# Fitting a nanobody to a helical face of VapC

How can a binder cover greasy side chains while also satisfying the charges and backbone groups scattered among them? This is the problem posed by a largely helical face of ribonuclease VapC from Opitutae, where leucines lie close to acidic and basic residues. Every effect on binding described here, like every structure, comes from calculation and not from experiment.

The target sequence is: MKYLLDTHAAVWALEESPHLSPRVRDLILDRSPADFVIADVTILEVACLIRSSRLPRKEDPVARLEKLCALFLPVRITTQIAWRAASLDWAHRDPADRLICATALEHDLILVTRARKITEWGAVPVFIVFYVKKFSLCFASH

The starting nanobody is: QVQLVESGGGLVQAEGSLRLSCLVSGDFPIFLWMGWYRQAPGKQREFVARILFSTFTRYADSVRGRFTISKDNSKKTLYLQMGSLQPEDTAVYYCRLEGRGSYWGQGTQVTVSS

Computed backbone of the complex, before any changes:
Amino acid sequence: MKYLLDTHAAVWALEESPHLSPRVRDLILDRSPADFVIADVTILEVACLIRSSRLPRKEDPVARLEKLCALFLPVRITTQIAWRAASLDWAHRDPADRLICATALEHDLILVTRARKITEWGAVPVFIVFYVKKFSLCFASH
Amino acid sequence: QVQLVESGGGLVQAEGSLRLSCLVSGDFPIFLWMGWYRQAPGKQREFVARILFSTFTRYADSVRGRFTISKDNSKKTLYLQMGSLQPEDTAVYYCRLEGRGSYWGQGTQVTVSS
Repeated sequence: MKYLLDTHAAVWALEESPHLSPRVRDLILDRSPADFVIADVTILEVACLIRSSRLPRKEDPVARLEKLCALFLPVRITTQIAWRAASLDWAHRDPADRLICATALEHDLILVTRARKITEWGAVPVFIVFYVKKFSLCFASH
Repeated sequence: QVQLVESGGGLVQAEGSLRLSCLVSGDFPIFLWMGWYRQAPGKQREFVARILFSTFTRYADSVRGRFTISKDNSKKTLYLQMGSLQPEDTAVYYCRLEGRGSYWGQGTQVTVSS
């Protein structure tokens, strides 16, 4: 089964951020790179983050986007995905989140996300990312 | 075309150290999964260590605390620092590069004498 990274997870992986939870880091490290994809809209969202200086400008912005796509296969926005995104029975209006969720549903992917609006909506299978301070630390020590 | 060339293997006494290198050549993104595997005589090839980028690392339980994987992107080189070597670490060590394809080096022999 394959995993779709949301924009934050993809950025945190690319930036080697400590915000990427240990469970997601282990998932990525323990599986084939072919198991991980991003939605096409994530490329645009990362470009916007670089442009707005919400990510450091360490190198050429296009080269950073190329690295992102080299790590995680971009899944095309098809007409079926676009229609599903527009048609989701979900009050959340953010087009990027709707396209990401529609991509996951159309391709039967497990979404890697910490977004409460997505996890509380519950319509997309998610890889659960817990901040269980006590119990997760016990498992992580093994 | 991508080529992986391991070096740094050899004969070493137990408790000794070695540093393996893997030079990556060709047109290849440096941000792929890279790792080390080993194959002892008569055994299946097994995972040793993996690195994503510079800091996301994973180790086999048998080598955790003794081996350190790292890389130098400017030199296109992956490293494996092996410390506290034991006879059980005797194997051919292979560098692997993973992405939208999978590439293996030819291997370098590590022999740990008691």

Numbering is sequential along each chain, not by an antibody convention. Each candidate is built on, and compared with, the best design so far, called the working design. Mutations are always in the binder.

## The rim and centre of the site

The first candidate carries E98D in CDR3, where the glutamate rests against target P33. Predicted binding is essentially unchanged, and the mutation is not kept. The shorter aspartate still reaches P33, so the extra methylene seems dispensable.

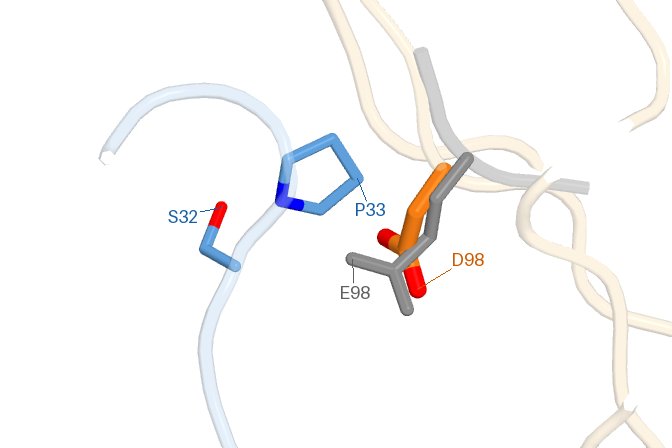
E98D beside target S32 and P33, with the old side chain in gray, the new one in orange and target residues in blue. In every panel, a dashed line is a polar contact in that particular model; only those that persist from model to model count as bonds in the text.

Next comes R50W/G99Y. In CDR2, R50 lies against target L29 and hydrogen-bonds to its backbone, while G99 in CDR3 only grazes target P33. The result is a predicted loss, with no reliable bound arrangement. Tryptophan may be unable to reproduce arginine's reach to the backbone, although the bulky tyrosine could also contribute.

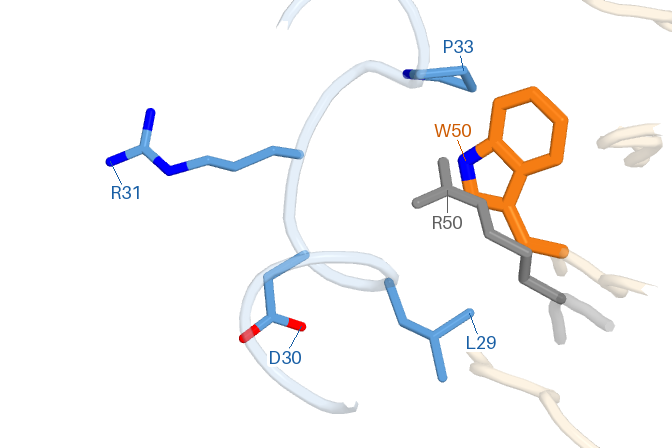
R50W with target L29, D30, R31 and P33.

F53E/T55E alters CDR2 where F53 contacts target A13, L14, E16 and L71, and T55 hydrogen-bonds to target E16 through both backbone and side chain. This too gives a predicted loss, and the model cannot place the binder with confidence. Adding carboxylates near E16 while removing hydrophobic cover is a plausible cause.

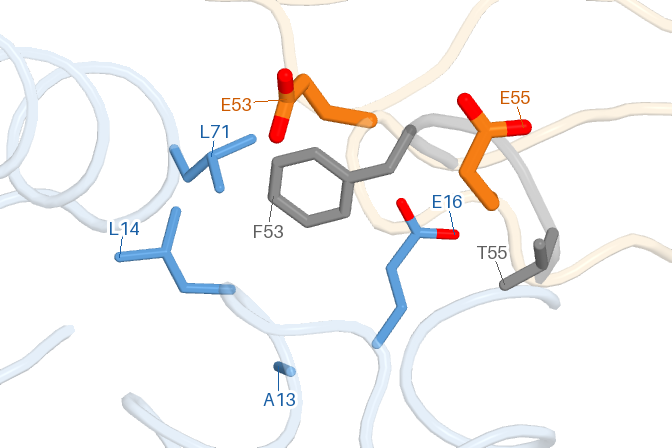
F53E/T55E laid onto the earlier design's pose, with target A13, L14, E16 and L71.

In S54D/G99S, one mutation replaces a serine whose backbone bonds to target E16, and the other replaces the glycine skimming target P33. The prediction hardly moves, and neither is retained. D54 preserves the backbone bond despite bringing a like charge near E16, and S99 remains marginal. A main-chain bond can evidently survive a change of side chain.

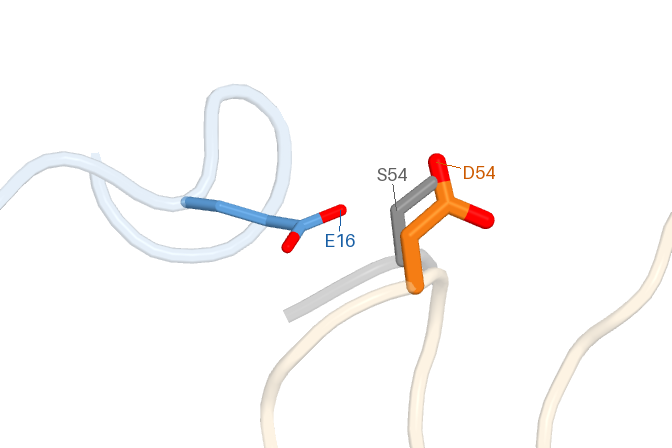
S54D next to target E16.

L32K/E98D pairs a mutation in CDR1, where L32 lightly touches target A70 and L71, with the earlier shortening beside target P33. A predicted loss follows, and the binder's placement becomes uncertain. Since E98D alone is neutral, lysine is the likelier cause, perhaps because its charge suits these nonpolar neighbours poorly.

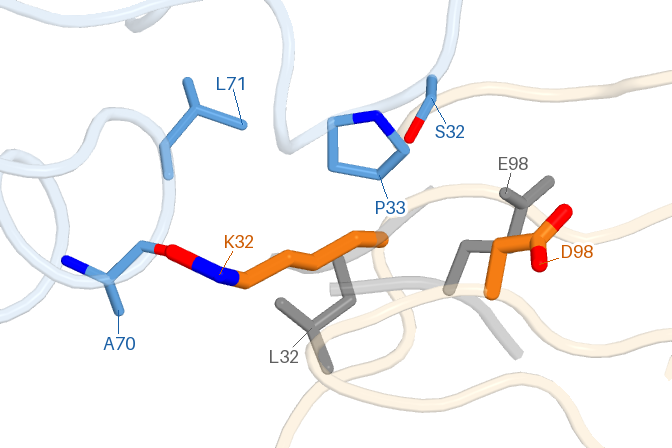
L32K/E98D with target S32, P33, A70 and L71.

F53W/S54N enlarges the ring that meets target A13, L14, E16 and L71, and replaces the serine bonded to target E16. The candidate comes out about level in predicted binding and is set aside. W53 keeps A13 and E16 but trades L14 and L71 for target L20, while N54 finds no consistent partner. Binder W33 also loses target I28, and binder T55 loses its backbone bond to E16. The new packing may simply offset what is given up.

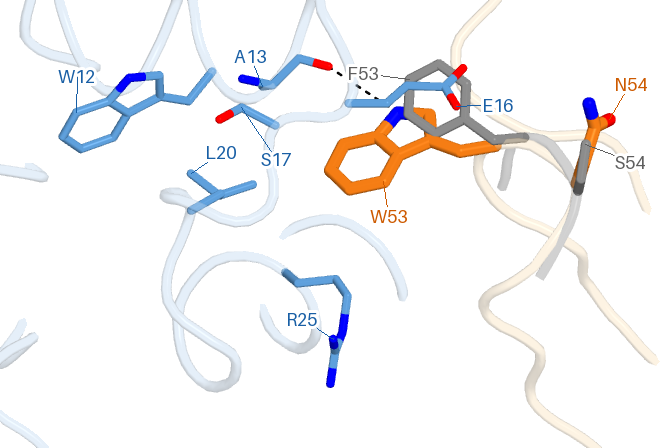
F53W/S54N, with the old binder laid onto the new pose, near target A13, E16, S17 and L20.

F53E/F56V removes both CDR2 phenylalanines: F53 from its patch around target L14 and L71, and F56 from target E16, L20, R25 and L29. The predicted loss is large, and no dependable complex emerges. Glutamate is a poor partner for leucines, and valine probably cannot span the surface that a ring covers, but their shares cannot be separated.

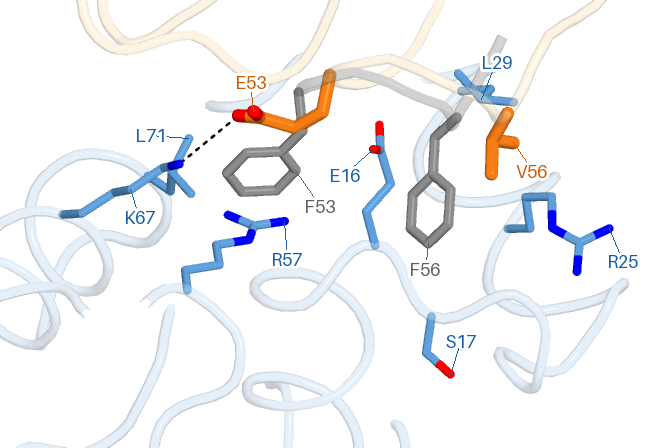
F53E/F56V with target residues including E16, R25, L29 and L71.

## Around target E16 and the neighbouring helices

The next candidate is S54Y/R58K. S54 offers its backbone to target E16, and R58 lies against target L29 while forming salt bridges with target D26 and D30. The pair brings a predicted gain and becomes the working design. K58 packs against D30 and keeps that salt bridge, whereas Y54 only brushes E16. These contacts do not obviously explain the gain, and neither mutation can be credited alone.

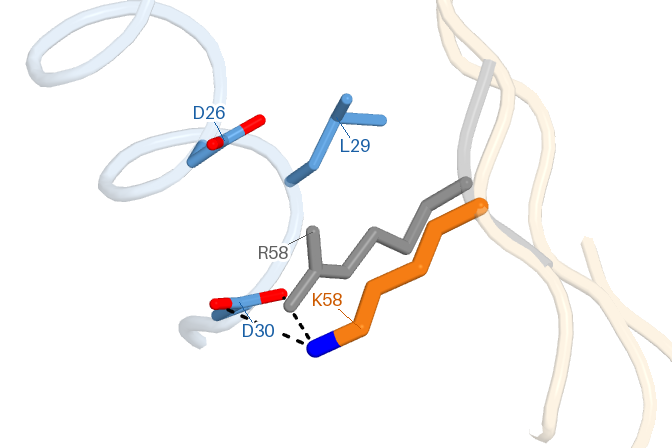
R58K with target D26, L29 and D30.

T55S/F56Y trims the threonine that bonds to and packs against target E16. It also adds a hydroxyl to the ring lying on target E16, L20, R25 and L29. There is no appreciable predicted change, so the working design stands. S55 retains the hydrogen bonds but loses the packing, and Y56 reproduces the phenylalanine's contacts, as might be expected of such conservative substitutions.

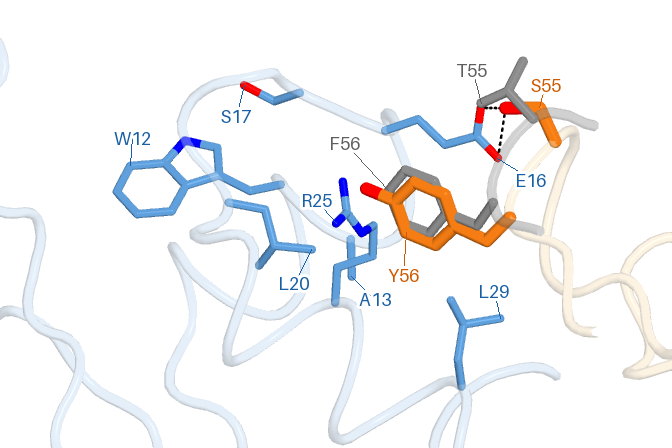
T55S/F56Y with target residues including E16, L20, R25 and L29.

L52Y/F56L moves aromatic bulk within CDR2. L52 sits against target I28 and L29, and F56 covers the adjoining surface from target E16 to L29. A large predicted loss results, without a trustworthy model of the complex. Tyrosine may crowd position 52, or leucine may underfill position 56, as suspected for valine.

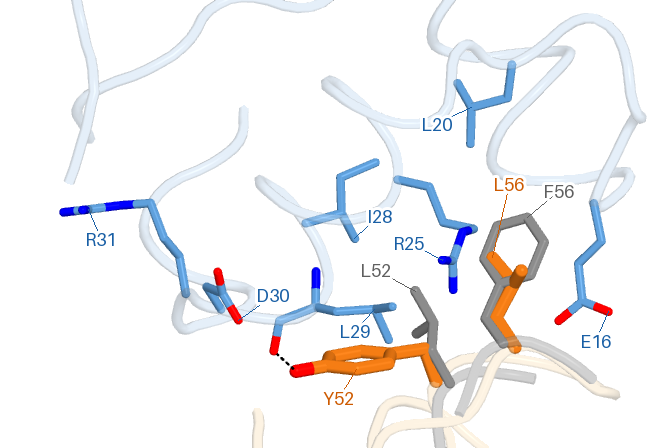
L52Y/F56L with target residues including E16, L20, R25, I28 and L29.

W33A/G99L removes a CDR1 tryptophan that contacts target I28, P33 and L71 and hydrogen-bonds to the I28 backbone. It also enlarges the glycine at the edge of target P33. Predicted binding stays much the same, and the pair is not adopted. Binder A33 scarcely reaches target P33, but L99 now packs against target A70. The leucine may compensate for the missing ring, or the ring may contribute less than its size suggests.

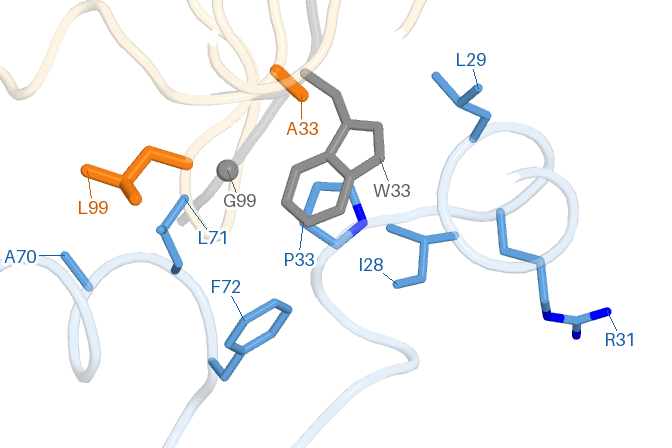
W33A/G99L with target residues including I28, P33, A70 and L71.

F53I/F56Y revisits the phenylalanines, with F53 now touching target A13, E16 and L71, and F56 still on target E16, L20, R25 and L29. This yields a predicted gain, and both mutations enter the working design. I53 contacts L14, E16 and L71, while Y56 keeps the old ring's partners. Elsewhere, binder I30 gains target K67 and binder L52 gains L71, as binder F31 leaves L71 and binder T55 stops packing against E16. The branched isoleucine may let the loops settle more closely. F56Y was neutral alongside T55S, which hints at I53 without isolating it.

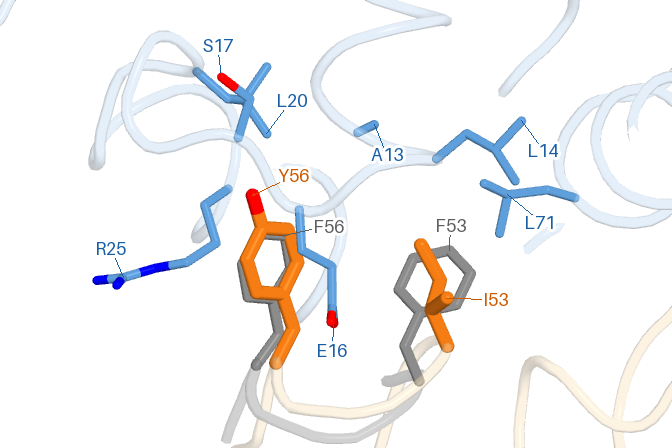
F53I/F56Y with target residues including L14, E16, L20, R25 and L71.

Y54A removes the ring from a residue whose backbone, in the current model, bonds to target E16. The outcome is a predicted gain, and alanine is carried forward. The backbone bond persists. The contacts give no direct explanation, though a ring with little to pack against may have hindered the loop's fit.

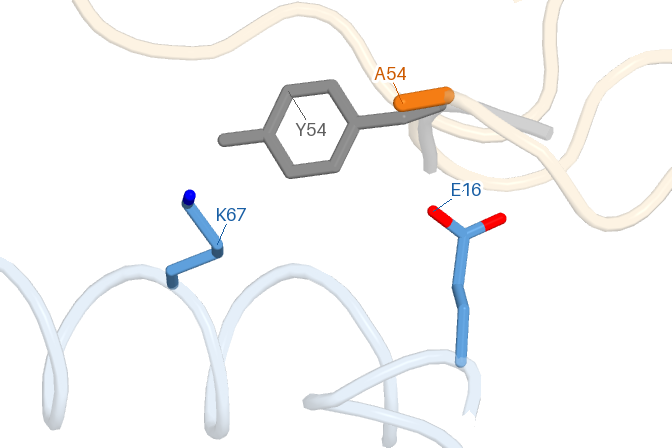
Y54A with target E16 and K67.

## The target backbone and the L71 patch

R50A truncates the arginine that lies against target L29 and now hydrogen-bonds to the backbone of both L29 and target R31. This single mutation causes a large predicted loss and leaves the binding mode unresolved. Alanine offers neither the reach nor the side-chain donors of arginine, so R50 probably serves as an anchor.

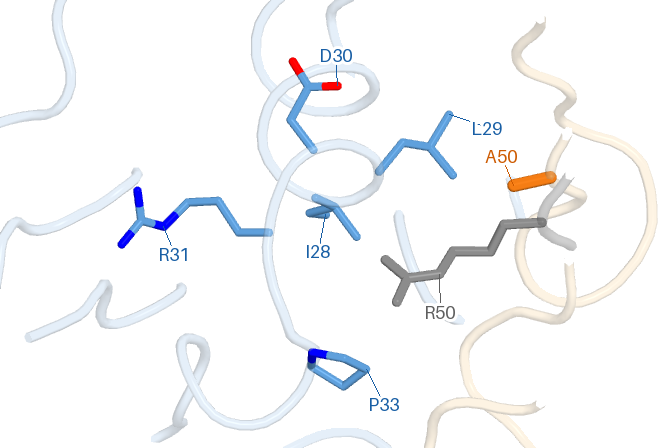
R50A with target I28, L29, D30, R31 and P33.

A54V adds a little bulk at the position whose backbone bonds to target E16. The effect on predicted binding is negligible, and alanine stays. Valine makes the same bond, again suggesting that the main chain does the useful work here.

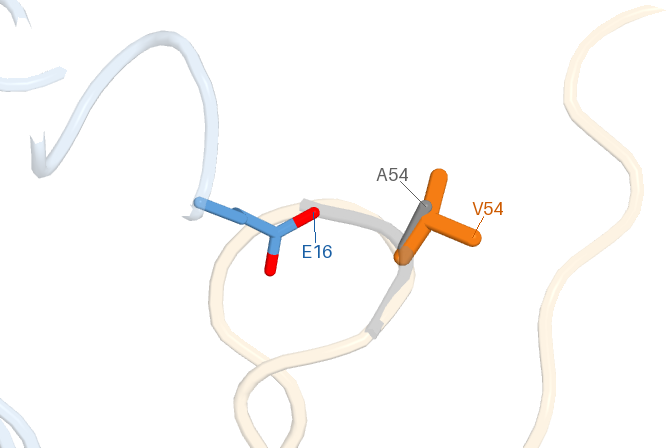
A54V beside target E16.

L32I/R50G reshapes the leucine now packed against target K67, A70 and L71, and removes the arginine bonded to the backbone of target L29 and R31. The predicted loss is large, with no convincing bound pose. Given the result for R50A, losing arginine could account for it, so little is learned about isoleucine.

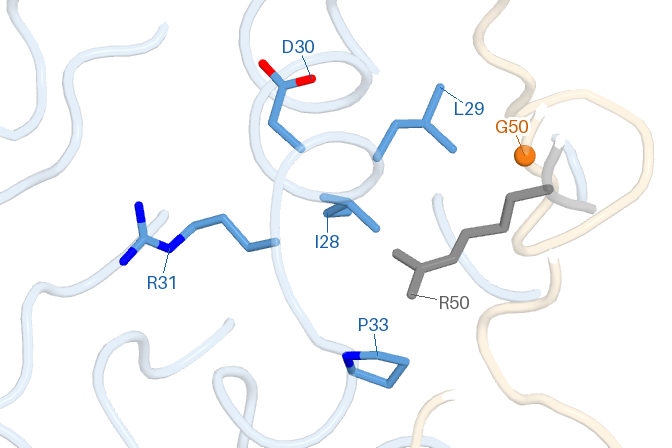
R50G with target I28, L29, D30, R31 and P33.

W33G/I53W changes both sides of the L71 patch. Binder W33 contacts target I28, P33, F36 and L71 and bonds to the L71 backbone, while I53 contacts target L14, E16 and L71. The combination produces a large predicted loss and no settled placement. Earlier candidates tolerated a small residue at 33 or tryptophan at 53, but with different neighbours. Here glycine may loosen CDR1, or tryptophan may no longer fit the revised CDR2.

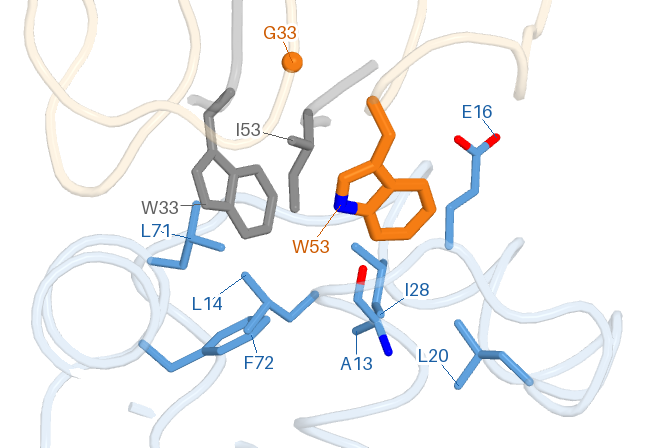
W33G/I53W with target residues including L14, E16, I28, L71 and F72.

W33P replaces only that tryptophan, with its contacts to target I28, P33, F36 and L71. It gives a predicted loss and is not kept. The proline still touches target P33 and L71, but CDR1 shifts: binder F31 gains target K67 and A70, binder I30 loses K67, and binder L32 loses K67 and L71. Because alanine was tolerated alongside G99L, proline's constraint on the backbone may matter as well as the missing ring.

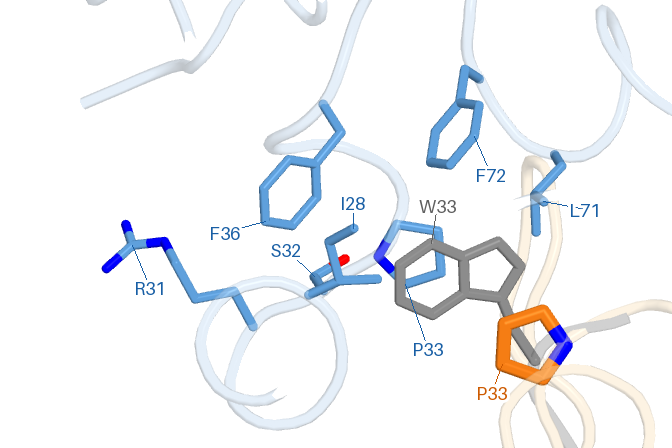
W33P with target residues including I28, P33, F36 and L71.

## The interface as a whole

The best design carries F53I, S54A, F56Y and R58K. It shows a large predicted gain over the starting nanobody, and its interface is modelled with confidence.

Its sequence is: QVQLVESGGGLVQAEGSLRLSCLVSGDFPIFLWMGWYRQAPGKQREFVARILIATYTKYADSVRGRFTISKDNSKKTLYLQMGSLQPEDTAVYYCRLEGRGSYWGQGTQVTVSS

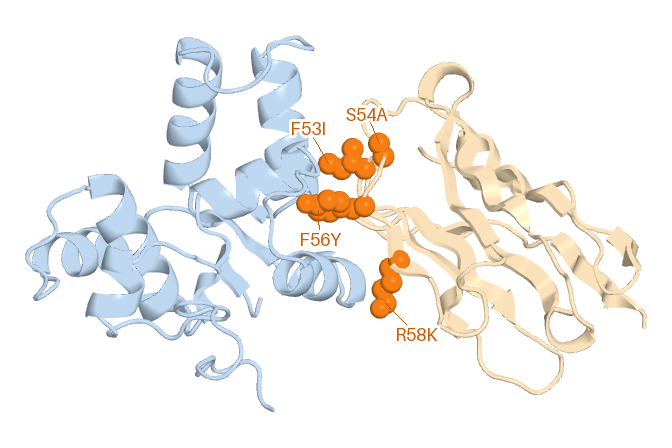
The final complex, with the target in pale blue, the binder in pale orange and side chains that differ from the start as orange spheres.

The predictions favor a binder that combines hydrophobic cover with backbone hydrogen bonds. Arginine at binder position 50 has the clearest support, reaching the backbone of target L29 and R31. Binder L32, W33, L52 and I53 surround target L71, and position 56 appears to need phenylalanine or tyrosine across target L20, R25 and L29. The backbone of binder residues 53 to 56 engages target E16, with alanine or valine sufficient at 54. A positive side chain at binder position 58 complements target D30, while position 98 accepts either acidic residue.

The predictions argue against replacing binder R50, placing proline at 33 or keeping tyrosine at 54. With less certainty, because these mutations come in pairs, they also discourage lysine at 32, glycine at 33, tyrosine at 52, glutamate at 53 or 55, and an aliphatic side chain in place of the ring at 56.